Substitutions in a nanobody against a Nitrospira nucleotidyltransferase domain-containing protein

The target was a nucleotidyltransferase domain-containing protein from an unclassified Nitrospira, possibly a single domain of it: MATPVTTTVDRARLTAIADRLRRDYGAARIILFGSAARDMVTAHSDIDLLVIAETRERFYERAASVLRTVRELSYGLPLAPIVLTAKELQARLDRGDQFMAEVVGTGVDL

The starting nanobody (VHH), numbered sequentially along its chain, was: QVQLQESGGGLVQAGGSLRLSCAASGSSISTYAVGWYRQAPGKQREFVAISRGEIILYAGSVKGRFTISRDNAKNTVYLQMNSLEPEDTAVYYCNVNRVFQRYWGQGTQVTVSA

Folding the sequences together gives this model.
């Protein structure tokens, strides 16, 4: 019996991931964007997260840290985190970064 | 379910100020991200200011001139707009969102004359 592939992201699972990031990574805000925010996820879609957190890690190290933090909750989900401090994000918005403006403007807070 | 109603728009001369209000009903918005957006004629809707917890973000074009705030006891969101410019002319929309729940107001017109 063939069951249709769901295109709806598991909301409870994403909430649990966001809660873990707040608790254990120190995230202040987690924003879901891209296809998952529009409820248009396919079997091949990434789950795009903007994580706003105070961190001293270098930019390229942060995604791995987020993924380690939520490994047990995110098994099998193709998470694609971008991690910025609030100051870094505002600086991008100050310079007219249209991608970040779209993420902030159209994304869903978890 | 949340219902939103904006008010406080109008016509103002450049350099002037306005304060927009967004009254929410139906449910408390204390746990929602709250924001203001605007749409000028012929342009896409753009974010203006967003607030959740201690994180407040502004579009670069309004930073330093506009201030978002909220009063959770009144279930109301505000946008204080100072040093208004003709380029700020738009319909301003209030928005609240939380985990796949997104609600919009009907909008209030702000017109800034030279």
């Amino acid at each position: 019996m063939a069951t249709p592939v769901t295109t709806t992201v598991d909301r409870a699972r994403l909430t649990a991931i966001a809660d873990r990031l707040r608790r254990d990574y120190g995230a202040a805000r987690i924003i879901l964007f891209g296809s998952a925010a529009r409820d248009m996820v396919t079997a091949h879609s990434d789950i795009d997260l903007l994580v706003i957190a105070e961190t001293r890690e270098r930019f390229y190290e942060r995604a791995a840290s987020v993924l380690r933090t939520v490994r047990e909750l995110s098994y099998g989900l193709p998470l694609a985190p971008i991690v910025l401090t609030a100051k870094e994000l505002q600086a991008r918005l100050d310079r007219g970064d249209q991608f970040m403006a779209e993420v902030v403007g159209t994304g869903v807070d978890l | 379910q949340v219902q939103l109603q904006e008010s406080g728009g109008g016509l103002v001369q450049a350099g002037g100020s306005l304060r927009l209000s967004c009254a929410a009903s139906g449910s408390s918005i204390s746990t929602y991200a709250v924001g203001w957006y605007r749409q000028a004629p012929g342009k896409q809707r753009e974010f203006v200011a967003i607030s959740r917890g201690e994180i407040i973000l502004y579009a670069g074009s309004v930073k330093g001139r506009f201030t978002i705030s909220r009063d959770n006891a009144k279930n109301t969101v505000y946008l204080q707009m100072n040093s208004l410019e003709p380029e700020d002319t738009a319909v301003y929309y209030c928005n609240v969102n939380r985990v796949f729940q997104r609600y919009w107001g009907q909008g209030t017109q702000v017109t800034v004359s030279a």

All structures and outcomes described here were predicted by computation, and none was measured.

Trial 1. Ile50→Pro + Tyr58→Trp changed two CDR2 residues of the starting design, the initial baseline. Ile50 had rested against target Val104, and the backbone of Tyr58 had hydrogen-bonded to target Gln90. The pair was classed as affinity-reducing in the prediction. No reliable binding pose emerged. Proline may have distorted the strand, but the two effects could not be separated.

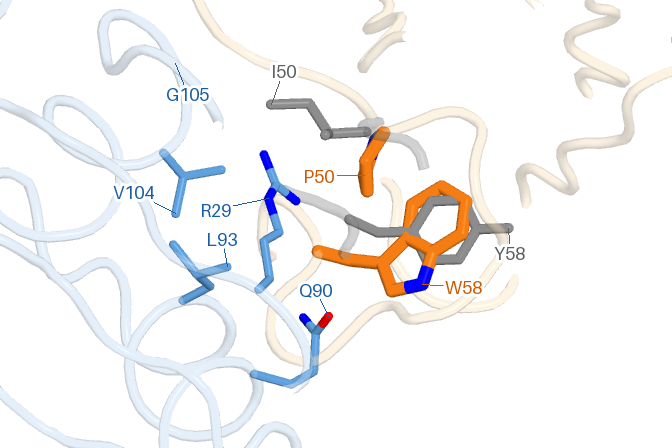
Ile50→Pro + Tyr58→Trp laid onto the earlier pose near target Val104 and Gln90, with old side chains in gray, new ones in orange and target residues in blue. Dashes in these pictures mark polar contacts in a single prediction; the text goes by what most predictions agree on, which may be fewer bonds.

Trial 2. Asn97→Lys replaced a CDR3 residue that had hydrogen-bonded to the backbone of target Asp109. As a variant of the baseline, it was predicted to be a much weaker binder. Its placement on the target was uncertain, so the cause was too. A long, positive side chain apparently did not suit the surroundings that the starting design provided.

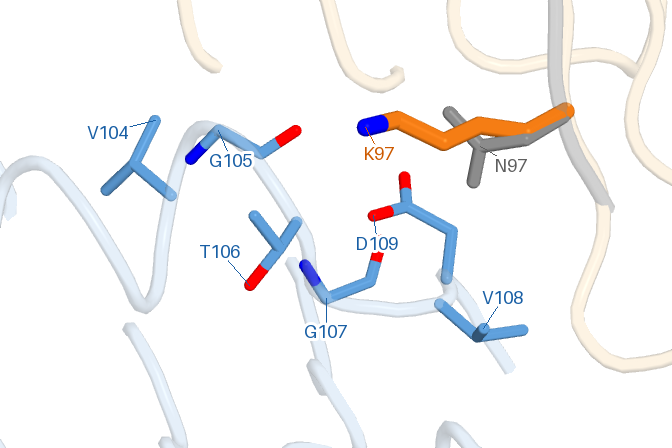
Asn97→Lys laid onto the earlier pose, beside target residues Val104 to Asp109.

Trial 3. Ala33→Leu + Tyr58→Arg altered CDR1 and CDR2. Ala33 had only grazed target Arg29 and Asp109, while Tyr58 had made its backbone bond to target Gln90. For this variant, the predicted affinity declined, and no dependable complex was obtained. Crowding at position 33 and loss of the ring at 58 were both possible causes.

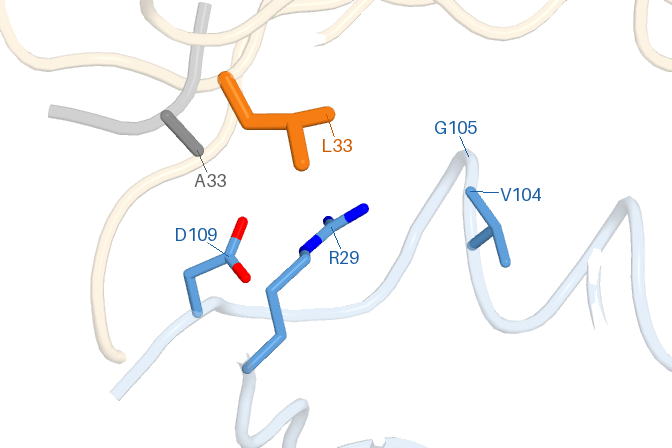
Ala33→Leu near target Arg29 and Asp109.

Trial 4. Arg52→Lys kept the positive charge of a CDR2 residue that had lain against target Arg29 and formed a salt bridge with target Asp109. The variant behaved in the model as a compromised binder, without a well-defined pose. Positive charge alone was evidently not enough to reproduce what arginine did here.

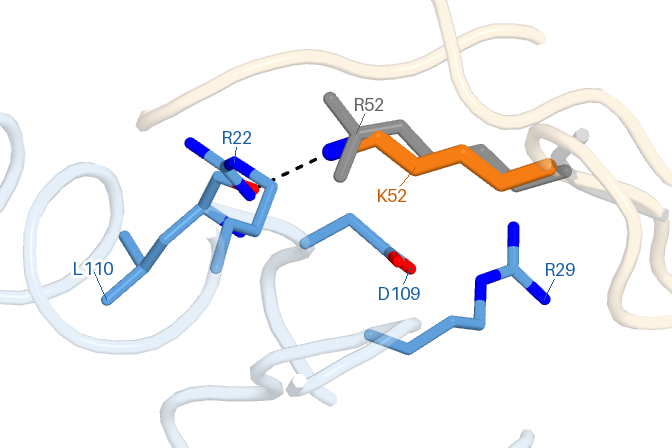
Arg52→Lys near target Arg29 and Asp109.

Trial 5. Ile50→Leu + Phe100→Val exchanged two hydrophobic residues. Ile50 had touched target Val104, and Phe100 in CDR3 had packed against target Arg11, Leu14 and Leu32. Versus the baseline, the variant was predicted to be the weaker binder. It could not be placed with confidence. Valine would cover less of that patch than an aromatic ring, although the change at 50 may also have contributed.

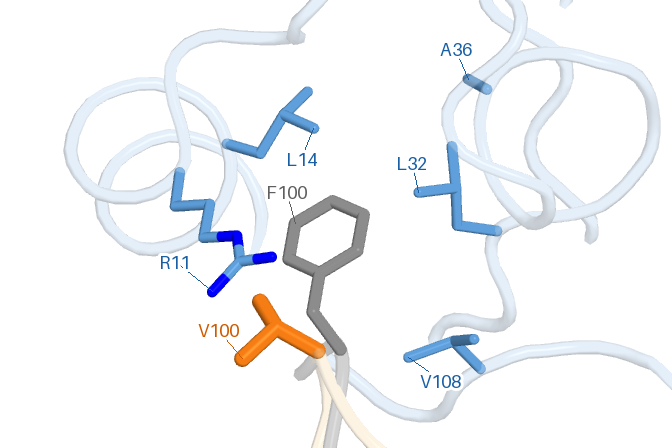
Phe100→Val laid onto the earlier pose, near target Arg11, Leu14 and Leu32.

Trial 6. Ile55→Leu moved the branch point of a CDR2 side chain that had sat against target Arg29 and Ile52. Bearing this substitution, the nanobody was expected to bind less strongly, and its pose was unresolved. Since the two residues match in size and are both hydrophobic, shape probably mattered at this spot.

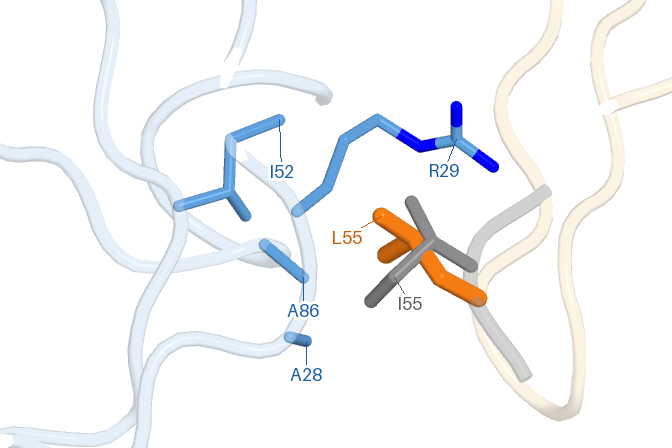
Ile55→Leu among target Ala28, Arg29, Ile52 and Ala86.

Trial 7. Tyr58→Leu + Arg98→Asp changed the residue whose backbone bonded to target Gln90 and a CDR3 arginine that had just brushed target Asp109. The prediction classed the pair as strongly affinity-reducing and gave no trustworthy pose. A new negative charge near Asp109 could have been repulsive, but the ring at 58 was removed at the same time.

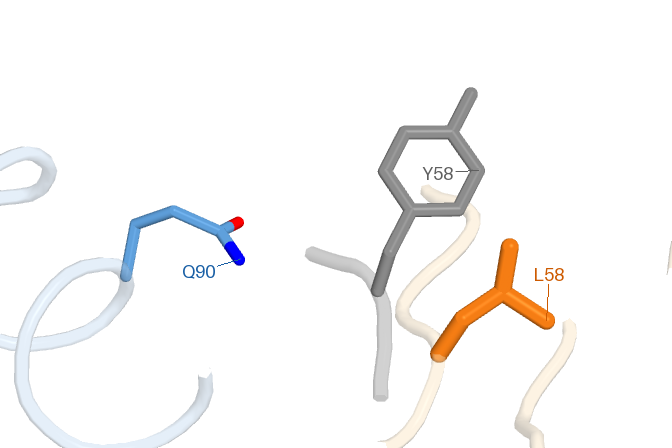
Tyr58→Leu beside target Gln90.

Trial 8. Ile50→Ala shortened the side chain that had contacted target Val104. As a variant of the baseline, it was a weaker binder in the model, with no settled position on the target. Alanine probably gave up that contact without offering another interaction in exchange.

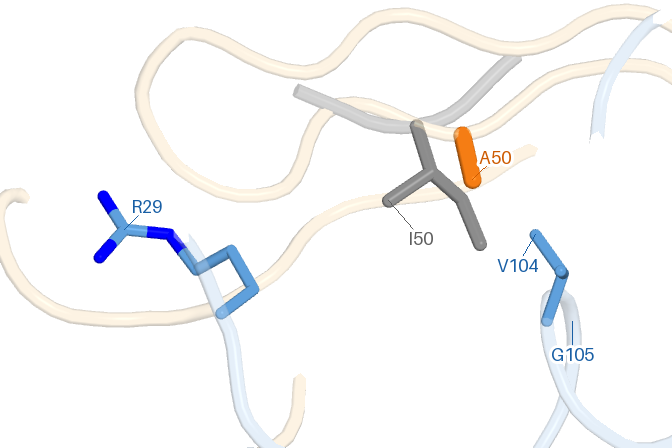
Ile50→Ala near target Arg29, Val104 and Gly105.

Trial 9. Arg52→Asn put a short, neutral amide in place of the arginine that had touched target Arg29 and paired with target Asp109. For this variant, the predicted affinity improved greatly, and it became the baseline. Asn52 hydrogen-bonded to the backbone of target Ala28, and binder Phe100 gained contact with target Val108. The salt bridge was gone, as were binder Ile55's contact with target Arg29 and binder Arg102's bonds to the backbone of target Gly105 and Thr106. The new bond, with relief from holding a positive charge beside Arg29, probably outweighed these losses.

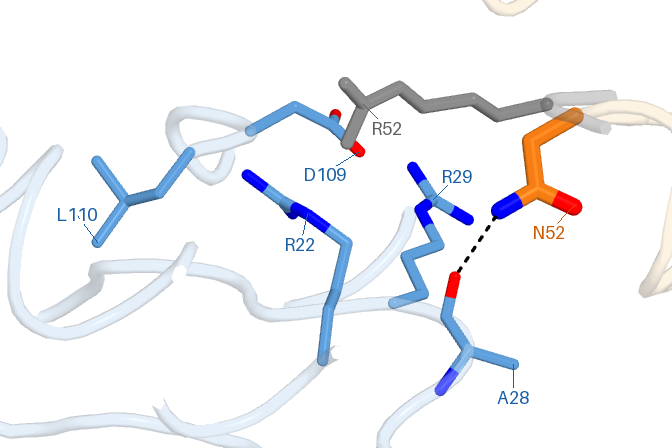
Arg52→Asn near target Ala28, Arg29 and Asp109.

Trial 10. Asn97→Tyr + Phe100→Gln changed two CDR3 residues. In the new baseline, Asn97 had lain against target Asp109, and Phe100 against target Arg11, Leu32, Val108 and Leu110. The variant behaved as a severely compromised binder in the prediction, which yielded no credible pose. Glutamine may have suited the largely hydrophobic patch poorly, or tyrosine may have crowded position 97.

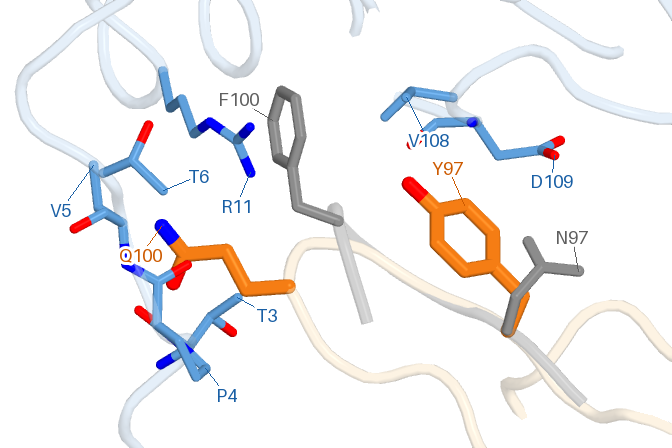
Asn97→Tyr + Phe100→Gln laid onto the earlier pose, near target Arg11, Val108 and Asp109.

Trial 11. Ile50→Asp + Val99→Leu introduced an acid where isoleucine had met target Val104, and lengthened a CDR3 residue that had only skimmed target Thr15 and Asp109 in the baseline. Versus that baseline, the variant was predicted to be the stronger binder, and both substitutions were carried forward. Asp50 formed a salt bridge with target Arg29. Leu99 packed against target Leu110 and made a backbone-to-backbone hydrogen bond with target Asp109. Binder Ile55 regained contact with Arg29, while binder Phe47 lost target Leu93. Both the charge pairing and the hydrophobic contact were plausible sources of the gain, and neither was tested alone.

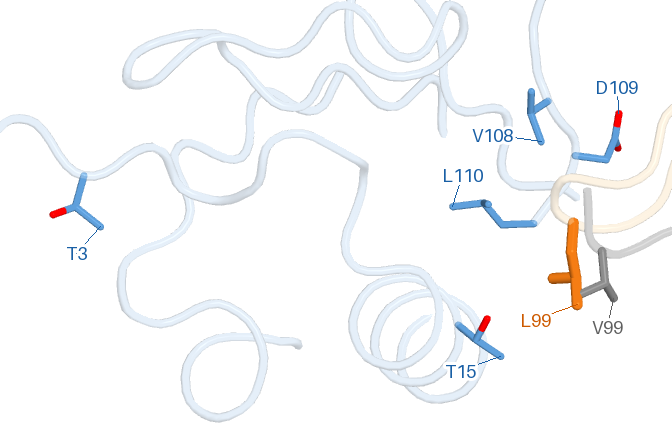
Val99→Leu near target Thr15, Asp109 and Leu110.

Trial 12. Asn97→Lys was tried again, now alongside Asp50, Asn52 and Leu99. The asparagine had hydrogen-bonded to the backbone of target Asp109. Bearing the substitution, the nanobody was predicted to bind more strongly, and this design became the baseline. Lys97 formed a salt bridge with Asp109 and a hydrogen bond to the backbone of target Val104, despite lying near the like charge of target Arg29. Binder Phe47 recovered target Leu93, and binder Asp50 touched Val104. The reversal from trial 2 probably reflected local charge: with binder Arg52 gone and Asp50 pairing with Arg29, a lysine could be accommodated.

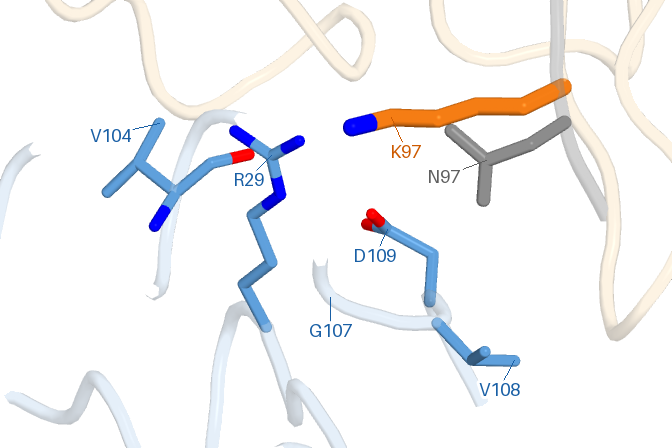
Asn97→Lys among target Arg29, Val104 and Asp109.

Trial 13. Asp50→Leu replaced the acid that had paired with target Arg29 and touched target Val104 with a hydrophobic residue of similar size. This substitution was classed as strongly affinity-reducing in the model, and no reliable pose remained. Leucine could not balance Arg29, which probably left it and binder Lys97 repelling each other. The result supported a real role for Asp50 in this baseline.

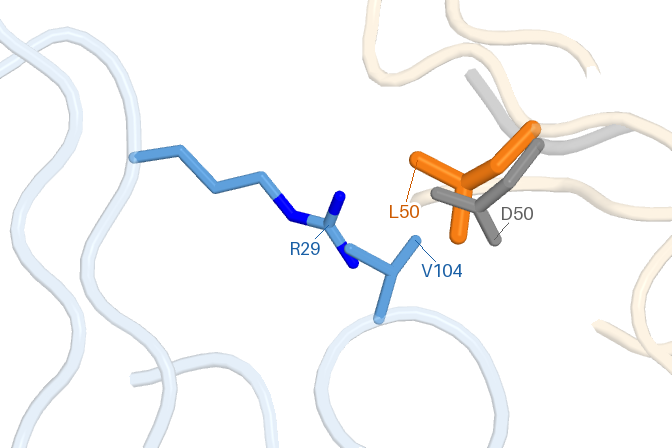
Asp50→Leu between target Arg29 and Val104.

Trial 14. Tyr58→Phe + Leu99→Ile made two conservative changes. The backbone of Tyr58 had bonded to target Gln90, while Leu99 had packed against target Leu110 and bonded backbone to backbone with target Asp109. As a variant of the baseline, the pair was predicted to be a weaker binder. Phe58 kept its bond and Ile99 still touched Leu110, but the backbone bond to Asp109 disappeared, as did one between binder Gly60 and target Leu93. Branching close to the backbone at 99 may have disturbed the pairing, though the missing hydroxyl at 58 could not be excluded.

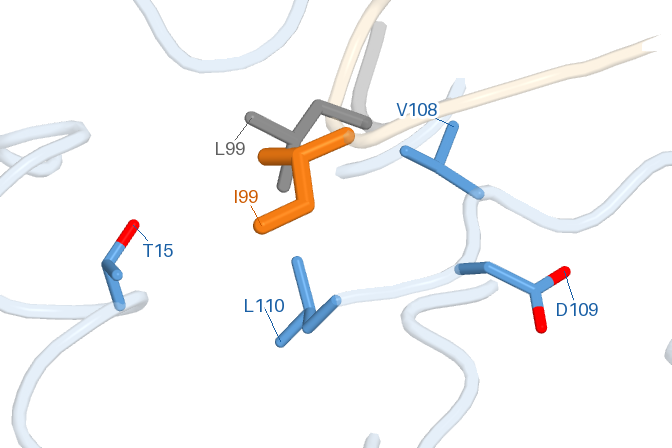
Leu99→Ile near target Asp109 and Leu110.

Trial 15. Leu57→Phe enlarged a CDR2 residue that had nestled against Leu89, Leu93 and Val104 on the target's helices. For this variant, the computed affinity declined. Phe57 reached target Ala86 and Gln90 and kept Leu89 and Leu93, but lost Val104. Nearby, binder Glu54 lost target Ala28 and binder Ile55 lost target Arg29. The larger ring probably displaced the neighboring part of CDR2.

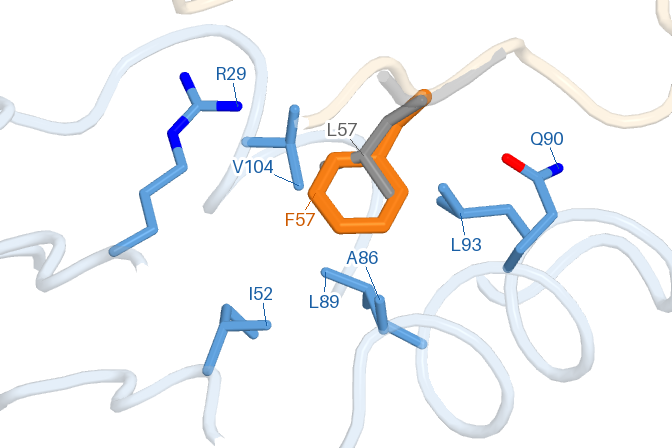
Leu57→Phe among target Ala86, Leu89, Gln90, Leu93 and Val104.

Trial 16. Tyr58→Gly + Phe100→Tyr removed the side chain from the residue whose backbone bonded to target Gln90, and added a hydroxyl to the ring that had contacted target Arg11, Leu32 and Val108. The variant behaved as a badly compromised binder in the model and had no convincing pose. Glycine could have loosened the end of CDR2, but this trial alone could not assign the loss.

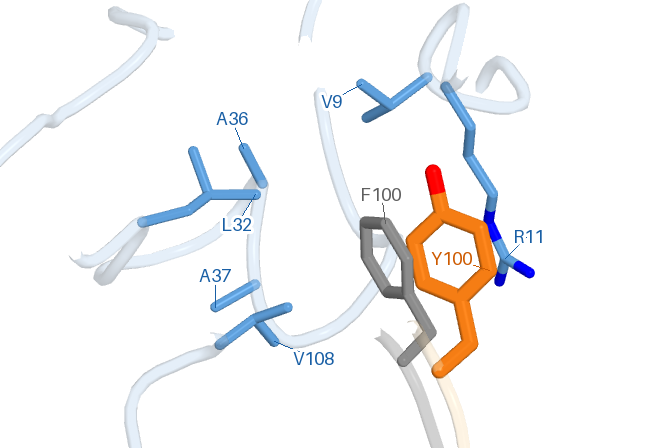
Phe100→Tyr laid onto the earlier pose, near target Arg11, Leu32 and Val108.

Trial 17. Lys97→Leu removed the charge that had paired with target Asp109, bonded to the backbone of target Val104 and sat near target Arg29. Versus the baseline, the variant was predicted to be by far the weaker binder. Leu97 touched target Val108 and Asp109 but made neither polar interaction. Binder Leu99 also lost its bond to Asp109 and its contact with target Leu110. Lysine's interactions thus seemed to hold this part of CDR3 in place, and to be worth more than any repulsion from Arg29.

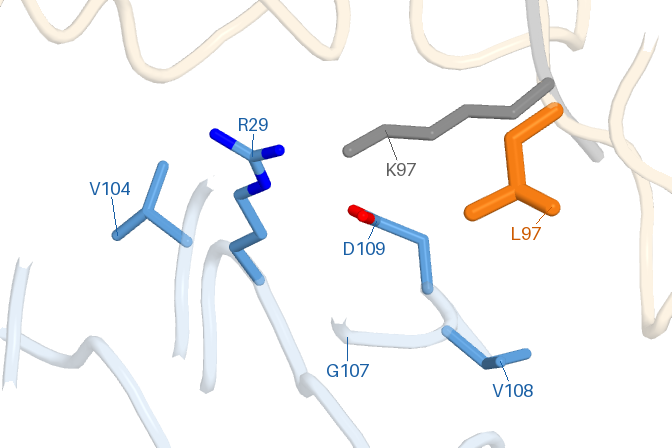
Lys97→Leu near target Arg29, Val104, Val108 and Asp109.

Trial 18. Asn52→Asp exchanged an amide for an acid at the residue that had bonded to the backbone of target Ala28 and touched target Arg29. Bearing this substitution, the nanobody was expected to bind much less strongly. Asp52 still touched Arg29, but formed no salt bridge and lost the hydrogen bond. Binder Glu54 and Ile55 both lost Ala28, and Ile55 also lost Arg29. The likely reason was that asparagine can donate a hydrogen bond to a backbone carbonyl, whereas charged aspartate cannot.

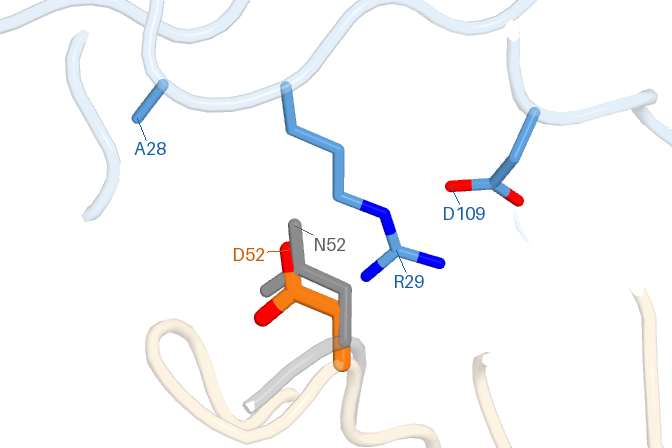
Asn52→Asp near target Ala28, Arg29 and Asp109.

Trial 19. Phe100→Tyr, on its own, added a hydroxyl to the ring lying against target Arg11, Leu32 and Val108. It was classed as roughly affinity-neutral in the prediction, and the baseline was kept. Tyr100 retained Arg11 and Val108 but no longer touched Leu32. Either ring appeared acceptable, which pointed to Tyr58→Gly as the main cause of the loss in trial 16.

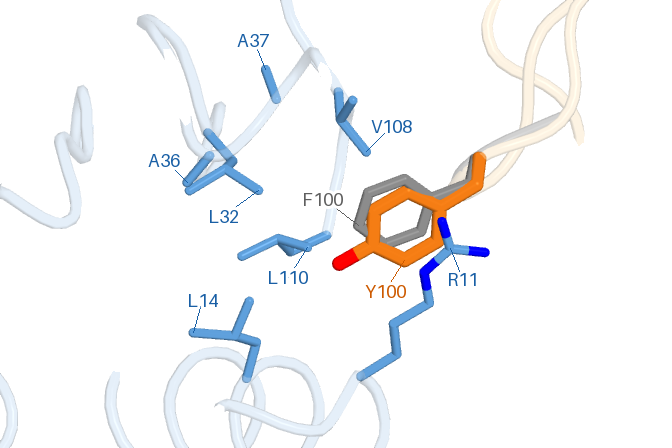
Phe100→Tyr near target Arg11, Leu32 and Val108.

The best design was the baseline set in trial 12, carrying Ile50→Asp + Arg52→Asn + Asn97→Lys + Val99→Leu. It had a confidently modelled interface and was predicted to bind far better than the starting nanobody.

Its sequence was: QVQLQESGGGLVQAGGSLRLSCAASGSSISTYAVGWYRQAPGKQREFVADSNGEIILYAGSVKGRFTISRDNAKNTVYLQMNSLEPEDTAVYYCNVKRLFQRYWGQGTQVTVSA

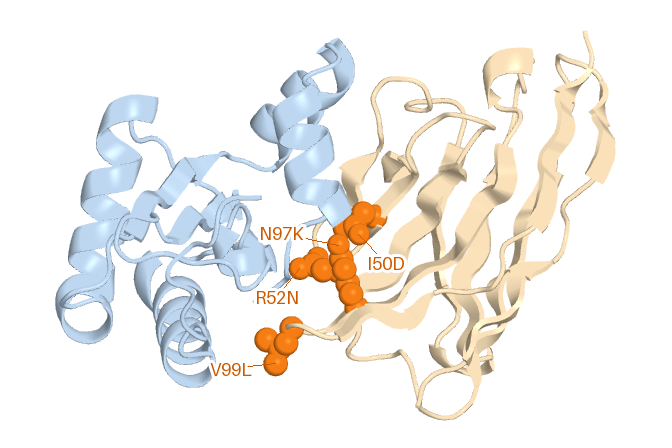
The whole final complex, with the target in pale blue, the binder in pale orange and the side chains that differ from the start as orange spheres.

Against this target, the predictions favored a matched set of polar residues around target Arg29 and Asp109. These were an acid at binder position 50 to pair with Arg29, a neutral hydrogen-bond donor at 52 for the backbone of target Ala28, and lysine at 97 for Asp109 and the backbone of target Val104. Lysine helped only in the design that already carried Asp50, Asn52 and Leu99, so these positions were best judged together.

Around them, the predictions favored closely fitting hydrophobic side chains: binder Ile55 against target Arg29 and Ile52, binder Leu57 against target Leu89, Leu93 and Val104, binder Leu99 against target Leu110, and phenylalanine or tyrosine at 100 against target Arg11 and Val108. Binder Tyr37, Phe47, Gly60, Lys63 and Arg102 also contacted the target, along Gln90 to Asp94 and Val104 to Gly107, but were never varied. Every variant that replaced binder Tyr58 fared worse, although always with a second substitution present.

The predictions disfavored a charge of either sign at binder position 52, leucine in place of the charged residues at 50 and 97, and a bulky ring at 57. Even exchanging isoleucine for leucine at 55 carried a predicted cost.